# Side-chain substitutions in a minibinder against a DUF6088 family protein

Target, a DUF6088 family protein from Gammaproteobacteria: MSYFSSVLENTSVTVYELVERRIRRSRRYVFLRSDFNELGSPSQVGRSLLRLCKSGRLLKIGHGVYTKARFNRISNNVMPASPGGADAVFIAVLRRLNLSYELTGMTADYMQGKTSQVPAFMEVKLKKRLYRKLIIGKLLYNLNVAHKSK

Starting minibinder, 77 residues: ESEAFKDFLKRLKELFDLMQVSPPSAKIAMRELIALPPAIAKYLSEKEQKEVKKLVKIFREEFKKAHPDFTDEEIDS

Folding the sequences together gives this model.
């Protein structure tokens, strides 16, 4: 009695649908390209991620790095959807790349309550180099790309 | 469109960019946005005043989506 319903439910799962579903159902806001390796060929996964970016569901913020996104009527642009702004997205990227970090300077002072002055930019120290240039919204998080020989 | 309204639109976009950086930056942006319409109201037409009110409402909605841990009281303070 339900054979046609069962067949229809199973016949059209595409690589795109698998990629989209993983992103939609995830609690994470930041994704690496490698998060999708088992879902299809490299080219199938790449096309799926590109399609999500073109539809405004995803933003590519660096090489192999993506974040959930949505359209914003004030900026008339696709913007990150993550709570906490671009700073929160950047920290999430560091965690996804397993990079140890320390908040420093005025950022650390503000977070510790030592000052009420909000820092103009987030100050972060990394133990390891961040090889990837990150653009999140209009902000460039590229502080450690040039420090290869440190 | 009046010069005051054009200036408001330019500032609105700047404040939106600031709002997207971090929760503390967003609070600074919202505080300025709340103060701006009353300061320029006398230079705006009735049509422009309605549009400013609409844009502030949209900005507040976007603020809540971007920074869901803020209460309405925190946003308005």
């Amino acid at each position: 009695m339900s054979y046609f319903s069962s067949v229809l439910e199973n016949t059209s799962v595409t690589v795109y649908e698998l990629v989209e579903r993983r992103i939609r159902r995830s609690r994470r806001y930041v994704f690496l390209r490698s998060d999708f390796n088992e879902l299809g060929s490299p080219s199938q996964v790449g096309r799926s991620l590109l399609r999500l970016c073109k539809s405004g569901r995803l933003l590519k913020i660096g090489h192999g790095v993506y974040t959930k996104a949505r359209f914003n009527r004030i900026s008339n642009n696709v913007m990150p959807a993550s709570p906490g702004g671009a700073d929160a997205v950047f920290i999430a990227v560091l965690r996804r790349l397993n990079l140890s970090y320390e908040l420093t300077g005025m950022t650390a002072d503000y977070m510790q309550g030592k000052t009420s002055q909000v820092p103009a930019f987030m100050e972060v120290k990394l133990k390891k180099r961040l090889y990837r240039k990150l653009i999140i919204g209009k902000l460039l998080y590229n502080l450690n790309v040039a420090h290869k020989s440190k | 469109e009046s010069e005051a309204f054009k200036d408001f639109l330019k500032r609105l976009k700047e404040l939106f960019d600031l709002m997207q950086v971090s929760p503390p930056s967003a609070k600074i942006a919202m505080r300025e946005l709340i103060a701006l319409p009353p300061a320029i109201a006398k230079y705006l037409s009735e049509k422009e005043q309605k549009e400013v009110k609409k844009l502030v409402k949209i900005f507040r909605e976007e603020f809540k989506k971007a920074h869901p841990d803020f209460t309405d009281e925190e946003i308005d303070s």

The site comprised the target's Arg70–Ser75 segment, Met79, the Ser82–Asp87 stretch, and patches at Tyr110/Val118 and Lys138/Leu139, approached by three binder helices. Below, residues numbered under 70 belong to the binder and all others to the target. All structures and effects on binding were computed, not measured.

## The turn between helices 1 and 2

The first mutant combined Val21Gln, Pro23Val and Glu62Gln. Val21 had touched target Leu139, Pro23 had met Gly84, and Glu62 had paired with Arg70 and hydrogen-bonded to Asn72. For predicted binding, the combination was very harmful. No reliable pose emerged; losing a hydrophobic contact, a rigid proline or a salt bridge could each have contributed.

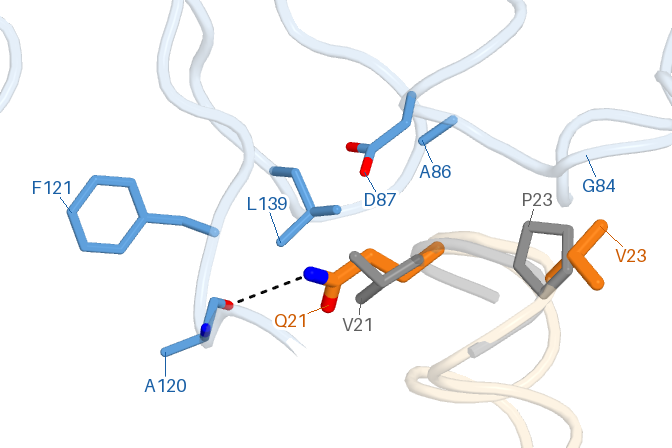
Val21Gln and Pro23Val near target Gly84, Ala86, Asp87 and Leu139, with old side chains gray, new ones orange and target residues blue. The close-ups each come from a single predicted structure, whose polar contacts are dashed; only those that persist from model to model count as bonds in the text.

Val21Ile was paired with Glu46Pro. Val21 had also made backbone hydrogen bonds to Ala86 and Asp87, whereas Glu46 had no persistent contact. Here the substitutions raised predicted binding, and the mutant became the current lead. Ile21 kept valine's contacts and perhaps fitted Leu139 better, although Pro46 could have acted indirectly.

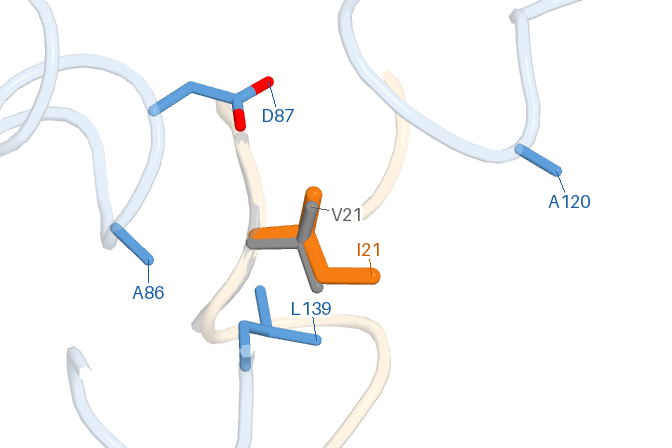
Val21Ile beside target Ala86, Asp87 and Leu139.

Asp17Glu and Pro23Ser altered a residue that packed and ion-paired with target Lys138, and the proline against Gly84. With both, expected affinity fell. Glu17 retained the salt bridge without the packing, and Ser23 only grazed Gly84. A looser fit at Lys138 was one possible cause.

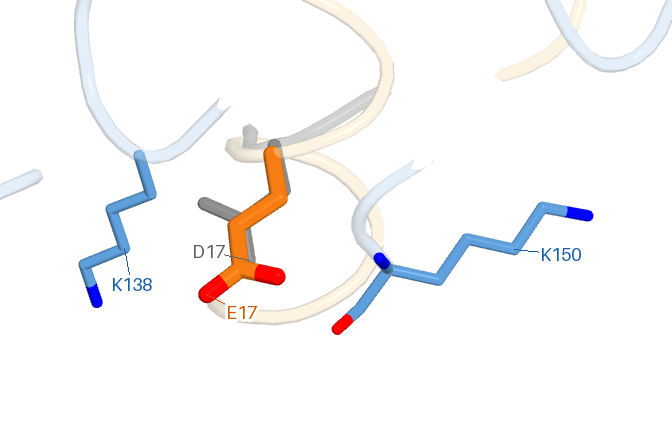
Asp17Glu with target Lys138 and Lys150.

Pro24His replaced the ring lying against target Tyr110 and Val118. After this substitution, predicted affinity was much lower. The binder could not be placed with confidence, suggesting that a larger aromatic ring fitted this patch poorly.

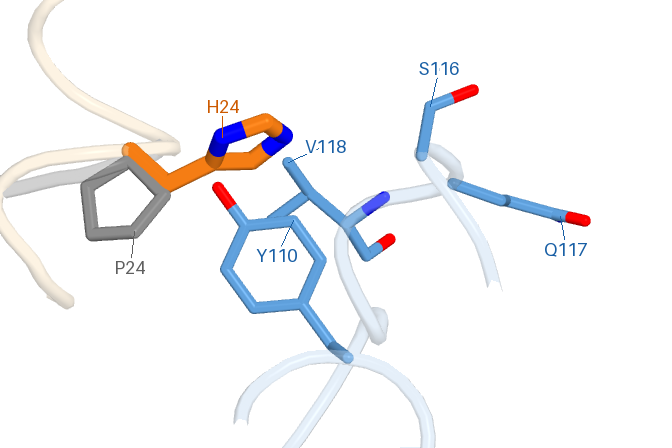
Pro24His, superposed on the earlier design's pose, near target Tyr110 and Val118.

## The face opposite Arg70–Met79

Phe59Tyr added a hydroxyl to a helix 3 ring that rested on target Ile74. For modelled binding, it was severely harmful. Tyr59 made no lasting contact, while Ile58 and Glu61 lost Arg73 and Glu62 lost its hydrogen bond to Asn72. Accommodating the polar hydroxyl may have shifted the helix.

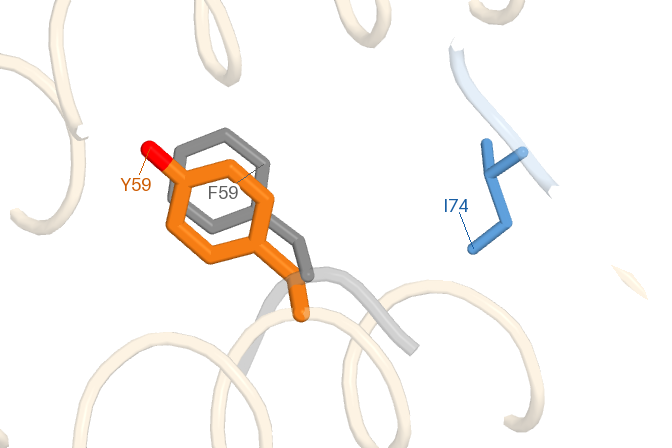
Phe59Tyr and target Ile74.

Lys13Leu and Lys65Leu removed two positive charges. Lys13 had lacked a stable contact; Lys65 had lain against target Arg70 and near Arg73. The pair raised computed binding and was carried forward. Leu13 reached Ile74, and Leu65 still packed against Arg70, probably relieving repulsion between like charges.

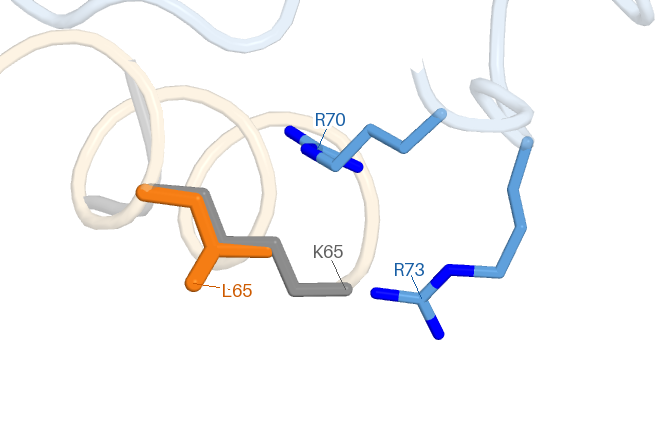
Lys65Leu beside target Arg70 and Arg73.

Gln20Ala shortened a residue that touched target Met79 and bonded through its backbone to Ala86. With alanine, expected affinity rose, giving a new lead. The backbone bond survived and Leu13 gained Ser75, but the Met79, Phe16–Ser75 and Glu62–Asn72 hydrogen-bond or packing interactions lapsed. These contacts did not explain the gain; the long, polar glutamine may have been costly to bury.

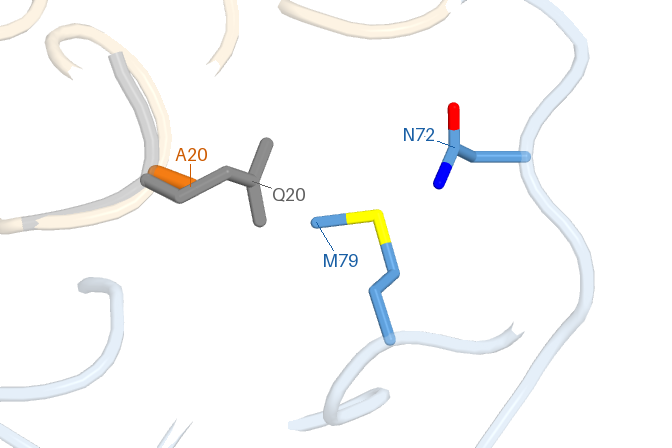
Gln20Ala near target Asn72 and Met79.

Ala20Leu was combined with Glu62Arg. Ala20 had supplied only its backbone bond, whereas Glu62 had formed salt bridges with target Arg70 and Arg73. Afterwards, predicted affinity was far lower. No dependable pose remained, plausibly because an arginine now faced two others.

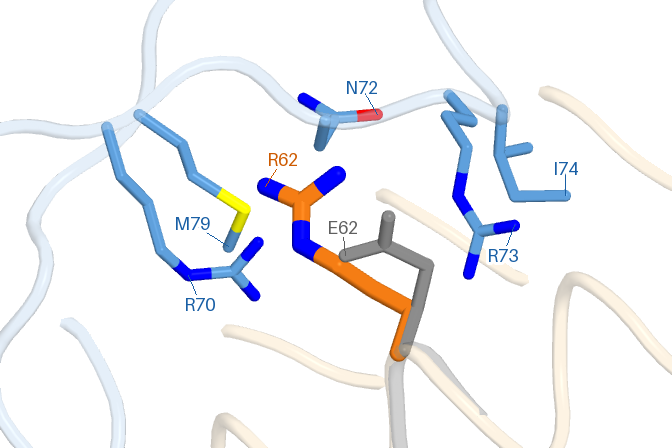
Glu62Arg, overlaid on the earlier design's pose, among target Arg70, Asn72 and Arg73.

Asp7Asn, Phe16Asn and Ser25Leu came together. Asp7 had no regular partner, Phe16 had covered target Asn72, Ile74 and Met79, and Ser25 had brushed Val118. For predicted binding, the set was beneficial, and it became the current lead. Asn16 hydrogen-bonded to Asn72 while still touching Ile74, Leu25 packed against Val118, and Glu62 regained its bond to Asn72; Asn7 made no steady contact. Matching polar with polar and nonpolar with nonpolar probably helped, though no single substitution could be credited.

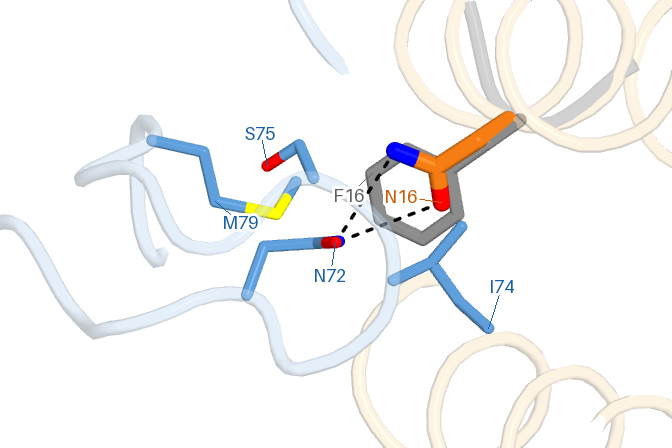
Phe16Asn with target Asn72, Ile74, Ser75 and Met79.

## The end of helix 1 and its neighbours

Ala20Val enlarged the residue whose backbone bonded to target Ala86. It kept modelled binding about steady, and the lead was retained. Val20 reached Met79, but the Leu13–Ser75 contact and Glu62–Asn72 hydrogen bond disappeared, perhaps offsetting that gain.

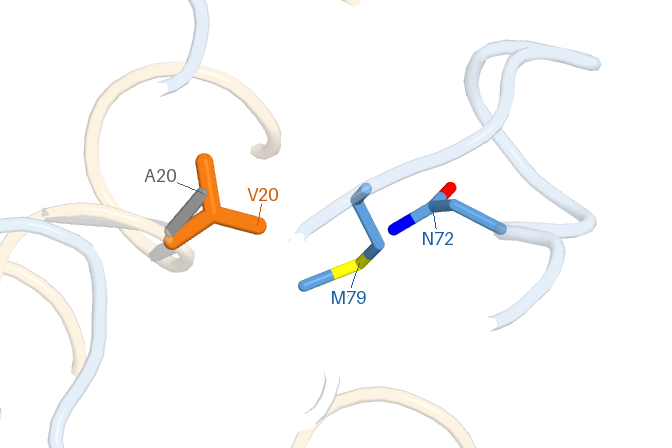
Ala20Val near target Asn72 and Met79.

Met19Tyr replaced a side chain that scarcely reached target Asn72. With tyrosine, expected affinity fell. Tyr19 hydrogen-bonded to Arg70 and Asn72 and packed on Met79, yet Leu13 lost Ser75 and Glu62 its bond to Asn72. The ring may have intruded on an already satisfied polar network.

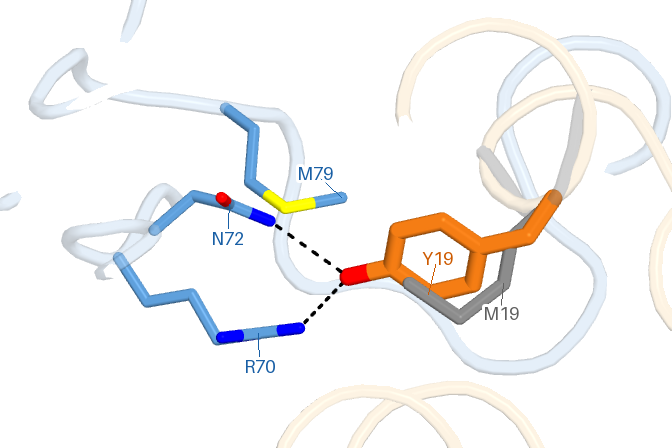
Met19Tyr with target Arg70, Asn72 and Met79.

Ile28Asp and Ala66Leu changed a contact with target Val118 and a residue backbone-bonded to Gly84. After both, predicted affinity was about the same, so neither was kept. Asp28 largely withdrew from Val118, while Leu66 preserved the bond and reached Ala81. The effects were either small or compensating.

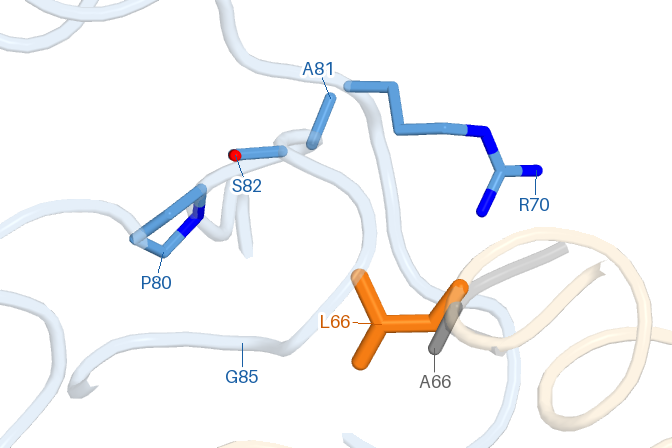
Ala66Leu near target Arg70, Ala81 and Ser82.

Ile21Tyr altered the residue that touched target Leu139 and bonded to the Ala86–Asp87 backbone. For computed binding, it was harmful. Tyr21 kept those interactions, and only Leu13's contact with Ser75 was lost. The contacts offered little explanation, though a compact aliphatic group may have fitted better.

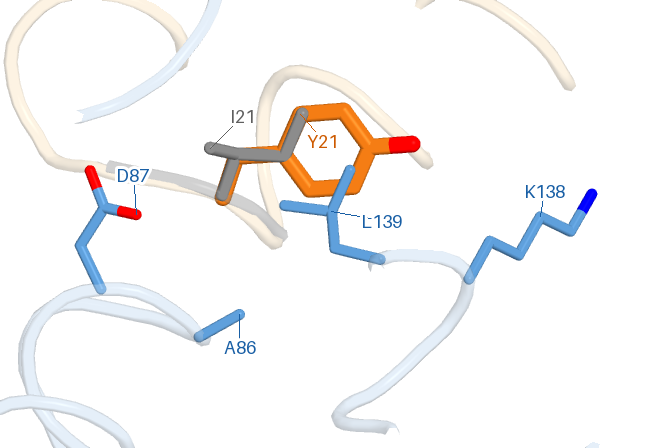
Ile21Tyr beside target Ala86, Asp87 and Leu139.

Ile21Lys and Pro24Trp replaced the residues against target Leu139 and against Tyr110 and Val118. Together they lowered predicted binding. Yet Lys21 added a salt bridge to Asp87, a hydrogen bond to Tyr141 and packing on Phe121, and Trp24 additionally reached Met111. Burying a charge or accommodating the bulky indole may have cost more than these contacts returned.

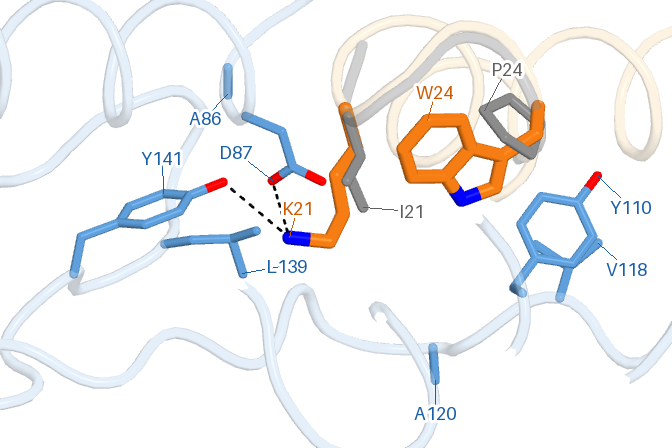
Ile21Lys and Pro24Trp with target Asp87, Tyr110, Val118, Leu139 and Tyr141.

Ala20Asn and Pro23Ala affected the residue bonded to target Ala86 and the ring against Gly84. With both, expected affinity held roughly steady, and the lead stood. Asn20 touched Met79, while Ala23 hardly met Gly84. Close packing on Gly84 thus seemed dispensable, casting some suspicion on Asp17Glu in the earlier pair.

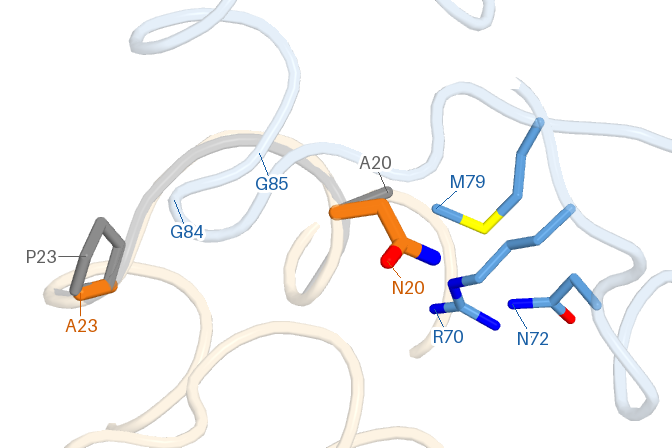
Ala20Asn and Pro23Ala near target Met79 and Gly84.

## Helix 3 and the surrounding contacts

Leu12His and Ala66Asn changed a contact with target Ile74 and the residue bonded to Gly84. Afterwards, modelled affinity was essentially the same, and neither was adopted. His12 still touched Ile74, and Asn66 added a hydrogen bond to Arg70, which may have done little more than replace one to water.

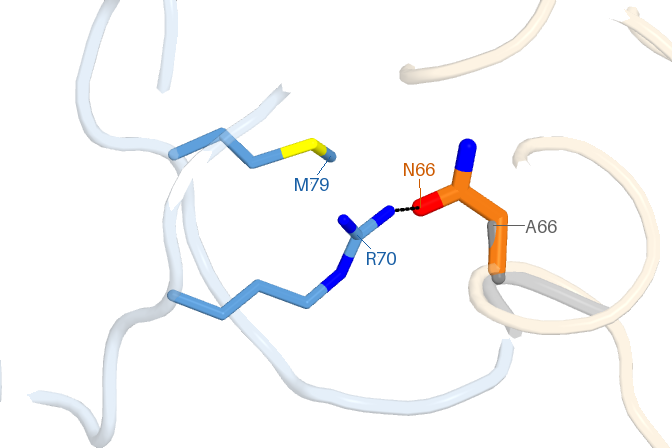
Ala66Asn with target Arg70 and Met79.

Leu13Lys, Ala20Leu and Lys50Glu were combined. Leu13 had packed on target Ile74 and Ser75, Ala20 had bonded to Ala86, and Lys50 had no steady partner. For predicted binding, the set was inconsequential, leaving the lead unchanged. Lys13 only skimmed Ile74, Leu20 reached Met79, and Glu50 stayed unengaged. This tolerance suggested that Glu62Arg had driven the earlier collapse, and Lys65Leu the gain from the two leucines.

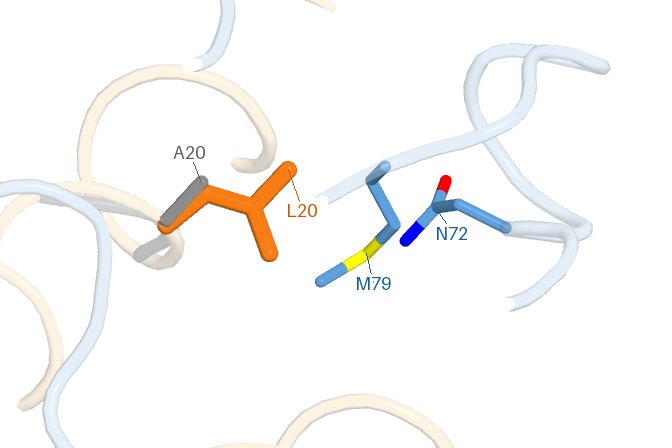
Ala20Leu near target Asn72 and Met79.

Glu62Ile and Leu65Phe came next. Glu62 had ion-paired with target Arg70 and hydrogen-bonded to Asn72 and the Arg73 backbone; Leu65 had rested on Arg70. The pair lowered computed binding. Ile62 touched Ile74 and Met79 and Phe65 added Ala81, while Phe59 lost Ile74. Nonpolar packing apparently could not replace the carboxylate's interactions.

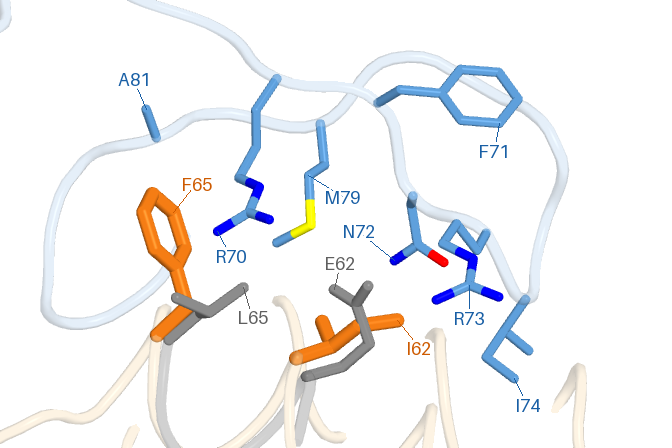
Glu62Ile and Leu65Phe with target Arg70, Asn72, Arg73, Ile74, Met79 and Ala81.

Pro24Ala and Ala66Gly trimmed the residue against target Tyr110 and Val118 and the one bonded to Gly84. With both, expected affinity held about steady, so the lead remained. These contacts all persisted, suggesting that position 24 needed compactness more than proline itself, and position 66 chiefly its backbone.

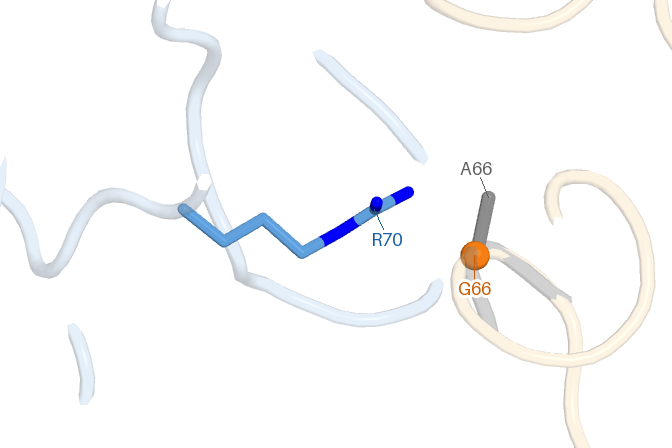
Ala66Gly near target Arg70.

## The resulting interface

The best design carried Asp7Asn, Lys13Leu, Phe16Asn, Gln20Ala, Val21Ile, Ser25Leu, Glu46Pro and Lys65Leu. It was predicted to bind far better than the starting design, with a confidently modelled interface.

Final sequence: ESEAFKNFLKRLLELNDLMAISPPLAKIAMRELIALPPAIAKYLSPKEQKEVKKLVKIFREEFKLAHPDFTDEEIDS

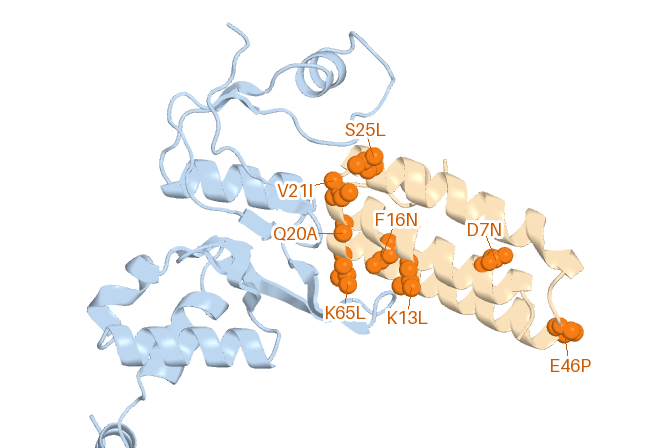
The final complex, with the target pale blue, the binder pale orange and side chains differing from the start as orange spheres.

Opposite the target's Arg70, Asn72 and Arg73, the predictions favored an acidic residue at binder position 62, a small hydrogen-bonding amide at 16 and an uncharged leucine at 65. They favored phenylalanine at 59 against Ile74, a branched aliphatic residue at 21 against Leu139, a compact residue at 24 with leucine at 25 against Val118 and, tentatively, aspartate at 17 against Lys138. Positions 20, 21 and 66 anchored the Gly84–Asp87 stretch through backbone hydrogen bonds; 66 tolerated varied side chains, and 20 accepted alanine, valine, leucine or asparagine. The predictions disfavored positive charge facing the arginines, glutamine at 20, tyrosine at 19, 21 or 59, and large rings at 24, even where a substitution added contacts.